Side-chain changes in a minibinder for an SRPBCC family protein

The target is an SRPBCC family protein from the Terrabacteria group.

Target sequence: MSPWFERQQVTAQVADDTVHYVSAATVINASRKQVWDFIKPPENSVFLQPDVVRGFRAPGPEGAGEIQVFISIREGVEHVSALEIVEEIPQELAITRTLGGEDPAARGRDFLKDGEGGTTILEHGRYFSLPAEAAVLFDRHEQHYKLFCRQYVERVKAFIEQSQTAARAATGDG

Starting binder: STREELRAILRQAGFDDDEVDDILRSSGSLQAIKLYIIRRAAKTGTQAAEDALDRMSDFMEREA

In silico complex, binder last:
């Protein structure tokens, strides 16, 4: 029996928690490839996440097992965070976990599916594990978490659709 | 400063200085910090922790 399994058992005692999911979705006038190619590179996080000034992929695999690093600045103080992609289906799904957090069940989720007329439905969400006594408090404050998911998908939509408008103007009659 | 306000909110929630430093160092977003406060408030059930949670919500709205 490995020590890793024993550490998992101790964590499981603390994680008698229920798993909660909050998300928001929007329809983007672009293909799944176009949406994916914008959200997948960590370098584009500067356009999508508040306070992030740099994102990059650490050396290592791409897709499952990929480590992405983000540098944020708040009031002149740098903060470094990292995530691991734990599951990836290109143009469809990315499941992430934040490295160094205390919530072993916490996951980020990006999900893409075809919408009508060649559009994409983008869903951005977060999983949290919470003890049962925290669920009531979380429910009262859930709107802030849904709002941040909403803001994310709307920023992706705005950047992609504004880029299309600029590109059409540049190649057409302007 | 807004960093000093975050520290005050976390201390009001019941976190000591070392815990505050760890939370601020490990959290990449205000949403993650708020989750720490939710968990502490639920665990302790104190009015101070619930007040800290409301204060954190107000802080996040100003920063939005």
């Amino acid at each position: 029996m490995s020590p890793w399994f024993e550490r998992q058992q101790v964590t499981a005692q603390v994680a008698d928690d229920t798993v909660h999911y909050v998300s928001a979705a929007t329809v983007i006038n672009a293909s799944r490839k176009q949406v994916w190619d914008f959200i997948k590179p960590p370098e584009n996080s500067v356009f999508l996440q508040p306070d992030v000034v740099r994102g990059f992929r650490a050396p290592g695999p791409e897709g499952a097992g990929e480590i992405q690093v983000f540098i944020s600045i708040r009031e002149g103080v740098e903060h470094v965070s990292a995530l691991e992609i734990v599951e990836e289906i290109p143009q469809e799904l990315a499941i992430t976990r934040t490295l160094g957090g205390e919530d072993p069940a916490a996951r980020g989720r990006d999900f893409l599916k075809d919408g009508e007329g060649g559009t994409t439905i983008l869903e951005h969400g977060r999983y949290f594990s919470l003890p049962a006594e925290a669920a009531v408090l979380f429910d009262r404050h859930e709107q802030h978490y849904k709002l941040f998911c909403r803001q994310y998908v709307e920023r992706v939509k705005a950047f992609i659709e504004q880029s299309q408008t600029a590109a059409r103007a540049a190649t057409g009659d302007g | 400063s807004t960093r000093e306000e975050l520290r005050a909110i976390l201390r009001q929630a019941g976190f000591d200085d070392d815990e505050v430093d760890d939370i601020l160092r490990s959290s990449g977003s205000l949403q993650a910090i708020k989750l720490y406060i939710i968990r502490r408030a639920a665990k302790t059930g104190t009015q101070a922790a619930e007040d800290a949670l409301d204060r954190m919500s107000d802080f996040m709205e100003r920063e939005a």

All structures and effects described here are computed, not measured by experiment.

The first variant has threonine in place of Ser1, leucine in place of Ala42 and glutamate in place of Asp54. Ala42 rests against the target's Glu133 and Ala134, while Ser1 grazes its Glu75 and Asp54 its His141. Introduce these changes and the prediction is a decline in binding. No reliable pose emerges. Leucine may crowd a spot suited to alanine, though its part cannot be separated from the others.

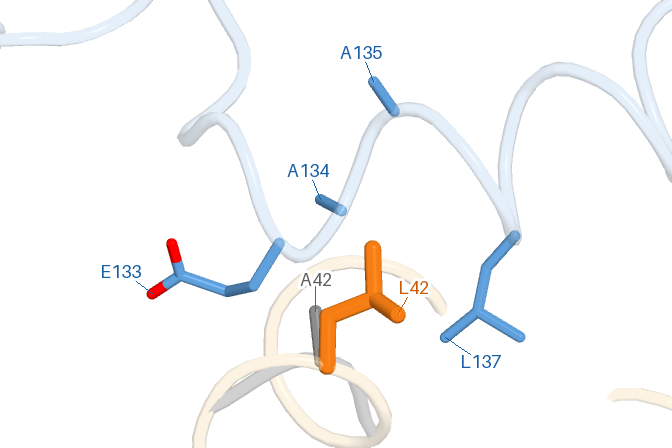
Leucine in place of Ala42 near target Glu133 and Ala134, overlaid on the earlier pose, with the old side chain gray, the new one orange and target residues blue. Dashes in these pictures mark polar contacts in a single prediction; the text counts only contacts that most of the models share.

The next variant puts alanine in place of Ser27, serine in place of Arg39 and aspartate in place of Glu61. Ser27 brushes the target's Arg74 and His79, Arg39 forms a salt bridge with its Asp103 and a hydrogen bond to its Ser129 backbone, and Glu61 hydrogen-bonds to its His144. Once these changes are made, the binder is expected to grip more loosely than the starting design, still the running best. Its placement is uncertain, but serine lacks the charge and reach to replace arginine.

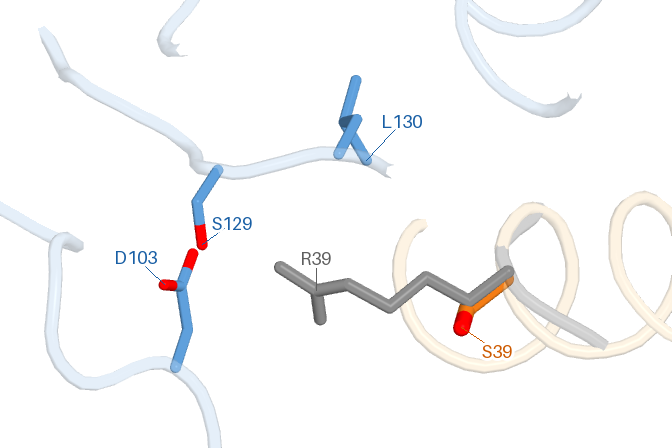
Serine in place of Arg39, overlaid on the earlier pose, with target Asp103, Ser129 and Leu130.

Phenylalanine in place of Lys34 alters a third-helix residue that lies against the target's His141 and Tyr145 and hydrogen-bonds to its His144. Applied to this binder, the change is predicted to be highly beneficial. The ring gives up that hydrogen bond but nestles among Phe138, His141 and Tyr145, and the binder's Leu30 gains contact with the target's Phe148. This aromatic patch probably suits a nonpolar ring better than a charge that is costly to bury. The variant becomes the running best.

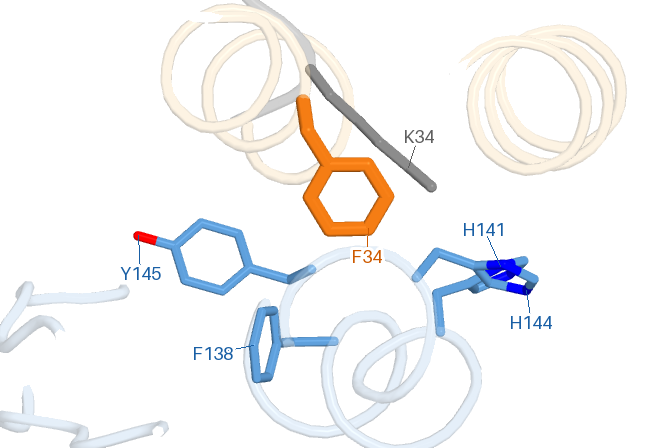
Phenylalanine in place of Lys34, with target Phe138, His141, His144 and Tyr145.

Proline in place of Ile23 comes with threonine in place of Ser27 and leucine in place of Ser57. Ile23 has no lasting target contact, Ser27 grazes the target's His79, and Ser57 hydrogen-bonds to its His141. Swap these in and the modelled binder ends up much weaker. Leu57 meets His141 and His144 without a hydrogen bond, the pose shifts, and the binder's Phe34 leaves His141. Proline may also distort the second helix.

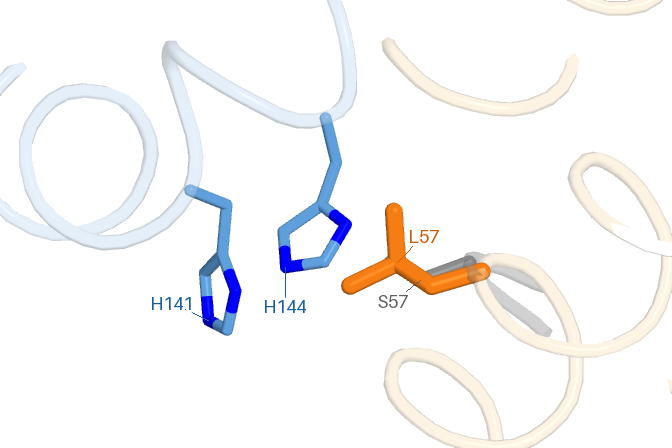
Leucine in place of Ser57, with target His141 and His144.

Glutamate in place of Gln31 alters a residue that lies against the target's Tyr145 and Phe148 and hydrogen-bonds to the Tyr145 backbone. Introduce it and computed binding declines. Glu31 keeps both packing contacts but loses the bond, plausibly because a carboxylate cannot donate hydrogen to a backbone carbonyl as an amide can.

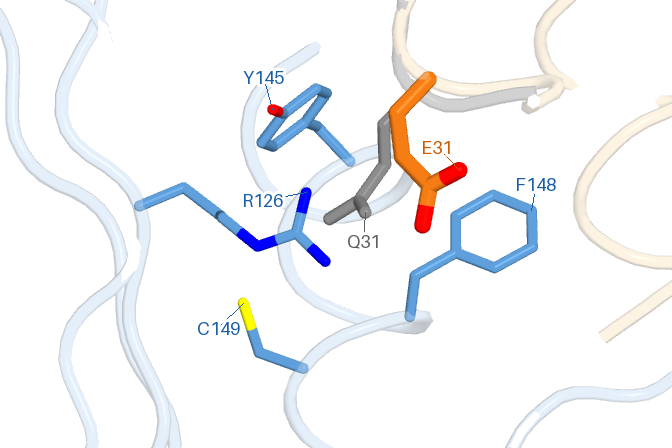
Glutamate in place of Gln31, with target Arg126, Tyr145, Phe148 and Cys149.

Another variant has methionine in place of Phe15, phenylalanine in place of Leu35 and arginine in place of Glu63. Phe15 makes no regular target contact, Leu35 sits among the target's Phe128, Phe138 and Tyr145, and Glu63 pairs with its Arg74. With these changes, the predicted grip is far looser than the running best's. Phe35 trades Phe138 for Leu130, the salt bridge disappears, and the binder's first three residues lose hydrogen bonds to the target's Glu75. Both the bulkier ring and the reversed charge could contribute.

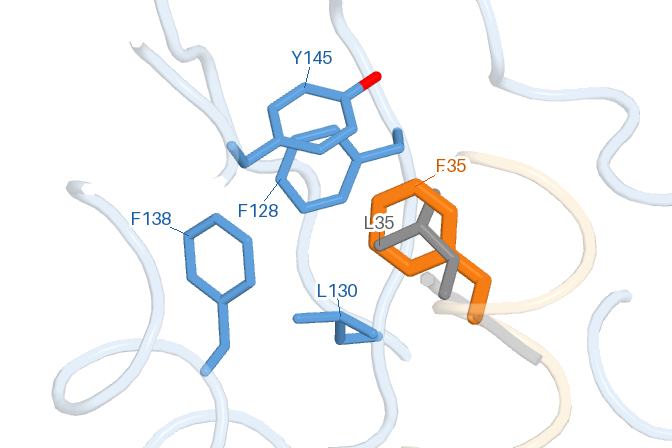
Phenylalanine in place of Leu35, with target Phe128, Leu130, Phe138 and Tyr145.

Arginine in place of Met60 changes a fourth-helix residue that leans on the target's Phe148. It is predicted to be strongly detrimental. No dependable pose is found, but a charged group is probably a poor substitute for methionine's nonpolar cover over the ring.

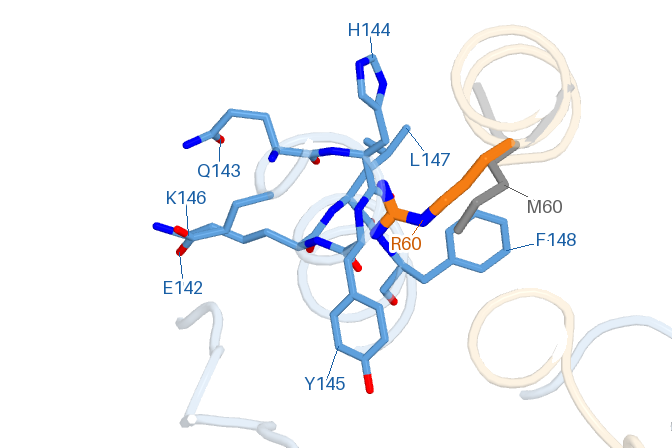
Arginine in place of Met60, overlaid on the earlier pose, with target His144, Leu147 and Phe148.

Glutamate in place of Thr2 accompanies tryptophan in place of Leu53 and asparagine in place of Ser57. Thr2 hydrogen-bonds to the target's Glu75, while Leu53 touches its His141 and Ser57 hydrogen-bonds to that same histidine. Swap these in and the binder is expected to end up much weaker. With the pose unresolved, repulsion from Glu75 and crowding around His141 are only candidate explanations.

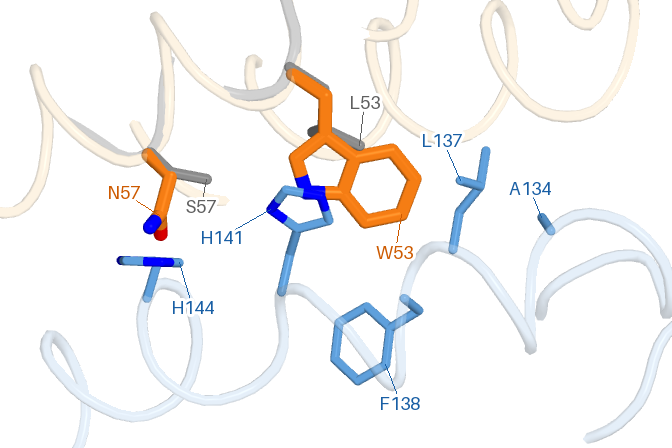
Tryptophan in place of Leu53 and asparagine in place of Ser57, overlaid on the earlier pose, with target Leu137, His141 and His144.

Methionine in place of Glu19 affects a second-helix position with no consistent target contact. Introduce it and the result is a predicted decline in binding. Met19 finds no partner either, and the binder's Gln31 loses its hydrogen bond to the target's Tyr145 backbone. The contacts do not explain this indirect effect.

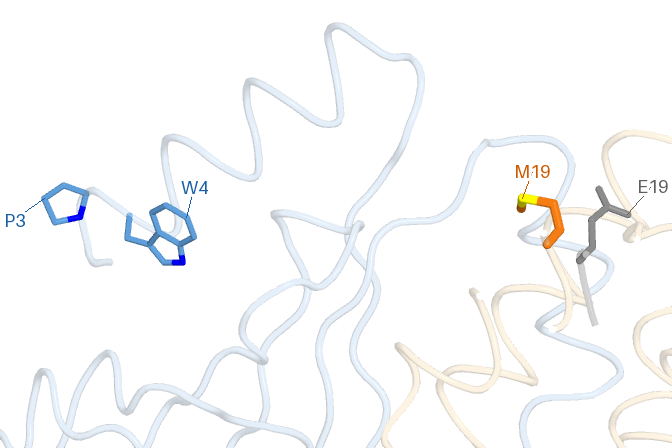
Methionine in place of Glu19, with target Pro3 and Trp4.

Tryptophan in place of Glu50 replaces the salt-bridge partner of the target's Arg140. Once this change is made, the modelled binder grips far more loosely than the running best. It has no trustworthy pose. The lost charge pairing, the added bulk or both may be responsible.

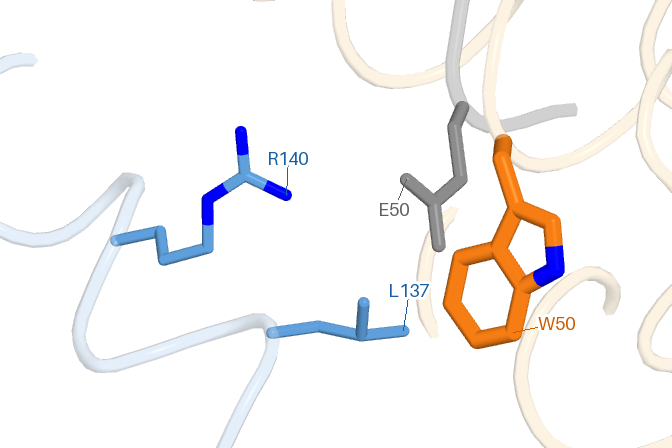
Tryptophan in place of Glu50, with target Leu137 and Arg140.

Tyrosine in place of Phe15 joins methionine in place of Asp22 and threonine in place of Leu35. Of the old residues, only Leu35 steadily engages the target, at Phe128, Phe138 and Tyr145. Together the changes are predicted to be very detrimental. Thr35 hydrogen-bonds to Tyr145 but loses leucine's packing, and the binder's Phe34 parts from Phe138. A small polar residue probably underfills this site, although the other changes may share the blame.

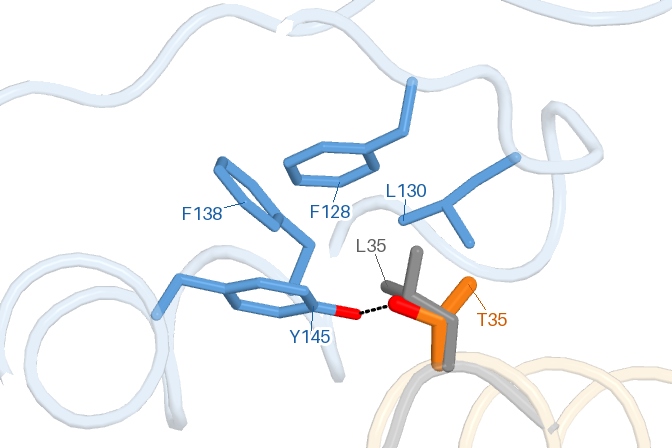
Threonine in place of Leu35, with target Phe128, Leu130, Phe138 and Tyr145.

Asparagine in place of Gln31 shortens the side chain that hydrogen-bonds to the target's Tyr145 backbone. Swap it in and the computed binder ends up far weaker. Asn31 still touches the target's Tyr145 and Phe148, but the bond is gone. Taken with the glutamate variant, this suggests that the position needs both an amide and glutamine's length.

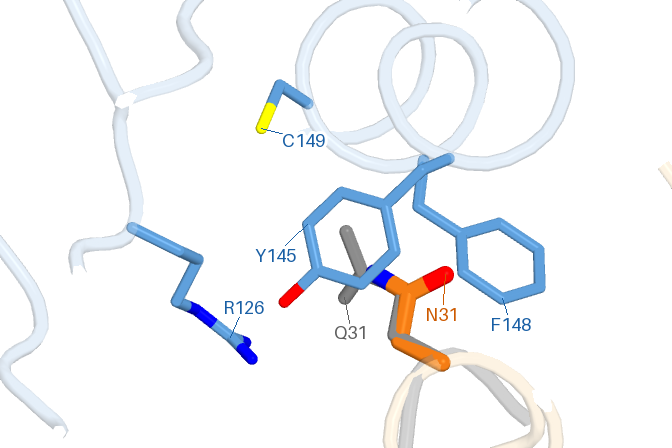
Asparagine in place of Gln31, with target Arg126, Tyr145, Phe148 and Cys149.

Phenylalanine in place of Leu35, alanine in place of Ile38 and lysine in place of Arg39 all alter the third helix. Leu35 occupies the target's aromatic patch, Ile38 contacts its Ala134, Leu137 and Phe138, and Arg39 bonds to its Asp103 and Ser129. Introduce all three and predicted binding falls steeply. No convincing pose remains. Alanine may leave a cavity, and lysine, though positive, may not bridge two partners as arginine does.

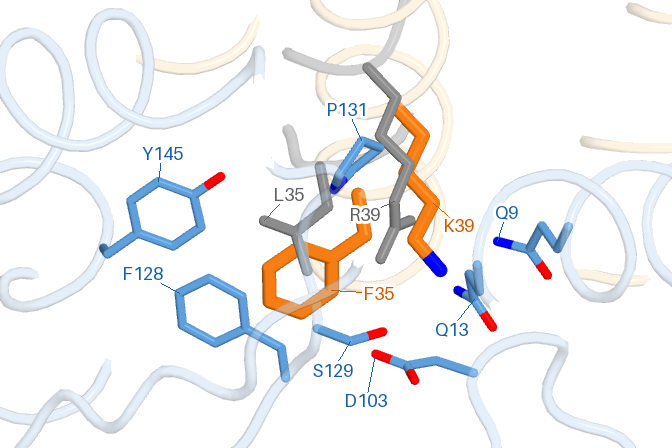
Phenylalanine in place of Leu35 and lysine in place of Arg39, with target Asp103, Phe128, Ser129 and Tyr145.

Threonine in place of Ile38 comes with glutamine in place of Arg39 and aspartate in place of Glu63. The old residues supply nonpolar contact around the target's Phe138 and salt bridges to its Asp103 and Arg74. Once the changes are made, the expected grip is looser than the running best's. Thr38 turns to the target's Leu130 and Tyr145, hydrogen-bonding to the latter, and Gln39 meets its Pro131. These contacts apparently cannot offset the loss of both salt bridges and of the binder's packing on Phe138.

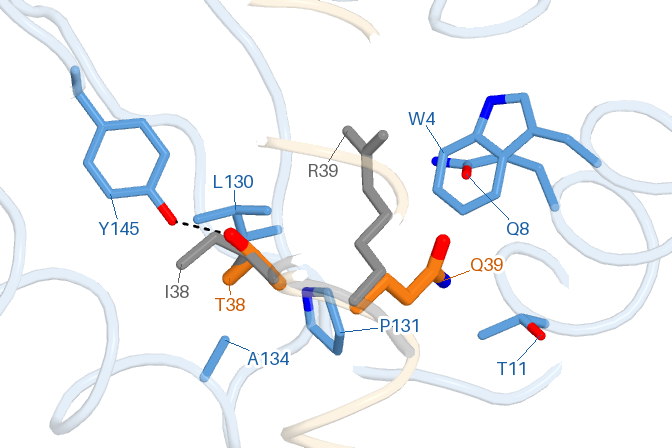
Threonine in place of Ile38 and glutamine in place of Arg39, with target Leu130, Pro131, Ala134 and Tyr145.

Glutamate in place of Phe15 changes a loop residue with no stable target contact. It is predicted to be detrimental to binding. Glu15 gains no partner, and the binder's Gln31 loses its bond to the target's Tyr145 backbone. Phe15 might support the binder's own fold, but the contacts leave the cause open.

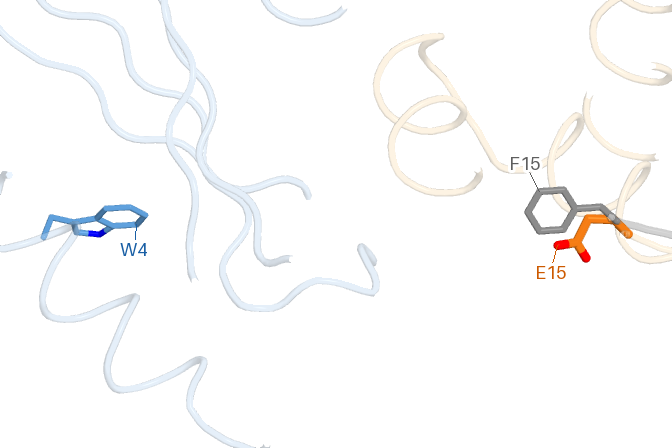
Glutamate in place of Phe15, with target Trp4.

Arginine in place of Phe15 is combined with asparagine in place of Glu19 and tyrosine in place of Arg39. Only Arg39 has steady target partners, Asp103 and Ser129. Swap these in and the modelled binder ends up much weaker, with no well-defined pose. Tyrosine cannot form the salt bridge, and changes at positions 15 and 19 have each been unfavorable alone, so the cause may be shared.

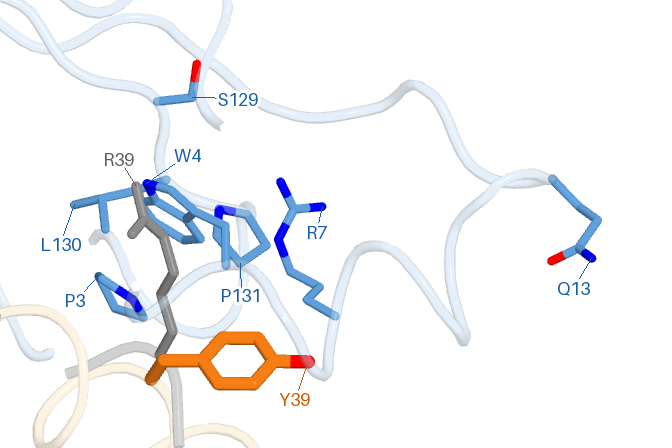
Tyrosine in place of Arg39, overlaid on the earlier pose, with target Ser129, Leu130 and Pro131.

Leucine in place of Thr2 joins alanine in place of Gly28 and aspartate in place of Glu61. Thr2 hydrogen-bonds to the target's Glu75, Gly28 skims its His79, and Glu61 touches and hydrogen-bonds to its His144. Introduce these changes and the prediction is an improvement in binding. Leu2 keeps the backbone bond to Glu75 and adds packing, though the binder's Ser1 loses its bond there. Ala28 lightly touches the target's His79 and Ser81, and Asp61 preserves both interactions with His144. Extra packing at the edge may help, but no single change can be credited. This variant becomes the running best.

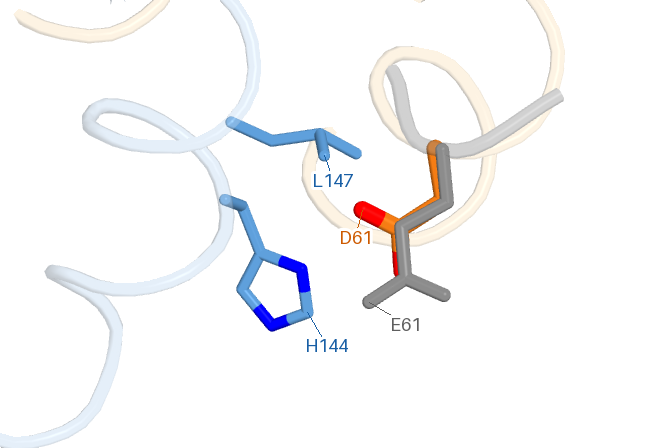
Aspartate in place of Glu61, with target His144 and Leu147.

The best design overall therefore carries Leu2, Ala28, Phe34 and Asp61, and is predicted to bind far better than the starting binder, with a confidently modelled interface.

Final binder: SLREELRAILRQAGFDDDEVDDILRSSASLQAIFLYIIRRAAKTGTQAAEDALDRMSDFMDREA

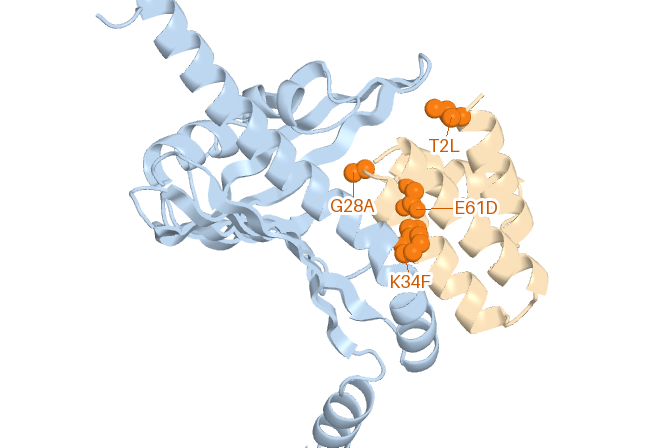
The final complex, with the target pale blue, the binder pale orange and the side chains that differ from the start as orange spheres.

For this target, the predictions favor nonpolar cover over its Phe128, Phe138, Tyr145 and Phe148. The binder supplies this with an aromatic ring at position 34, the clearest gain, along with leucines at 30 and 35, isoleucine at 38 and methionine at 60. Around that core they favor glutamine at 31 for the target's Tyr145 backbone, glutamate at 50 for its Arg140 and, less directly, arginine at 39 for its Asp103 and serine at 57 for its His141. Either acidic residue at 61 can reach the target's His144, and the backbone at 2 and 3 holds its Glu75. The predictions disfavor charge at 31, 34 or 60 and a shorter amide at 31. Combined changes also caution against resizing Leu35, shrinking Ile38 or enlarging Ala42, and even Phe15 and Glu19, without steady target contacts, appear best left in place.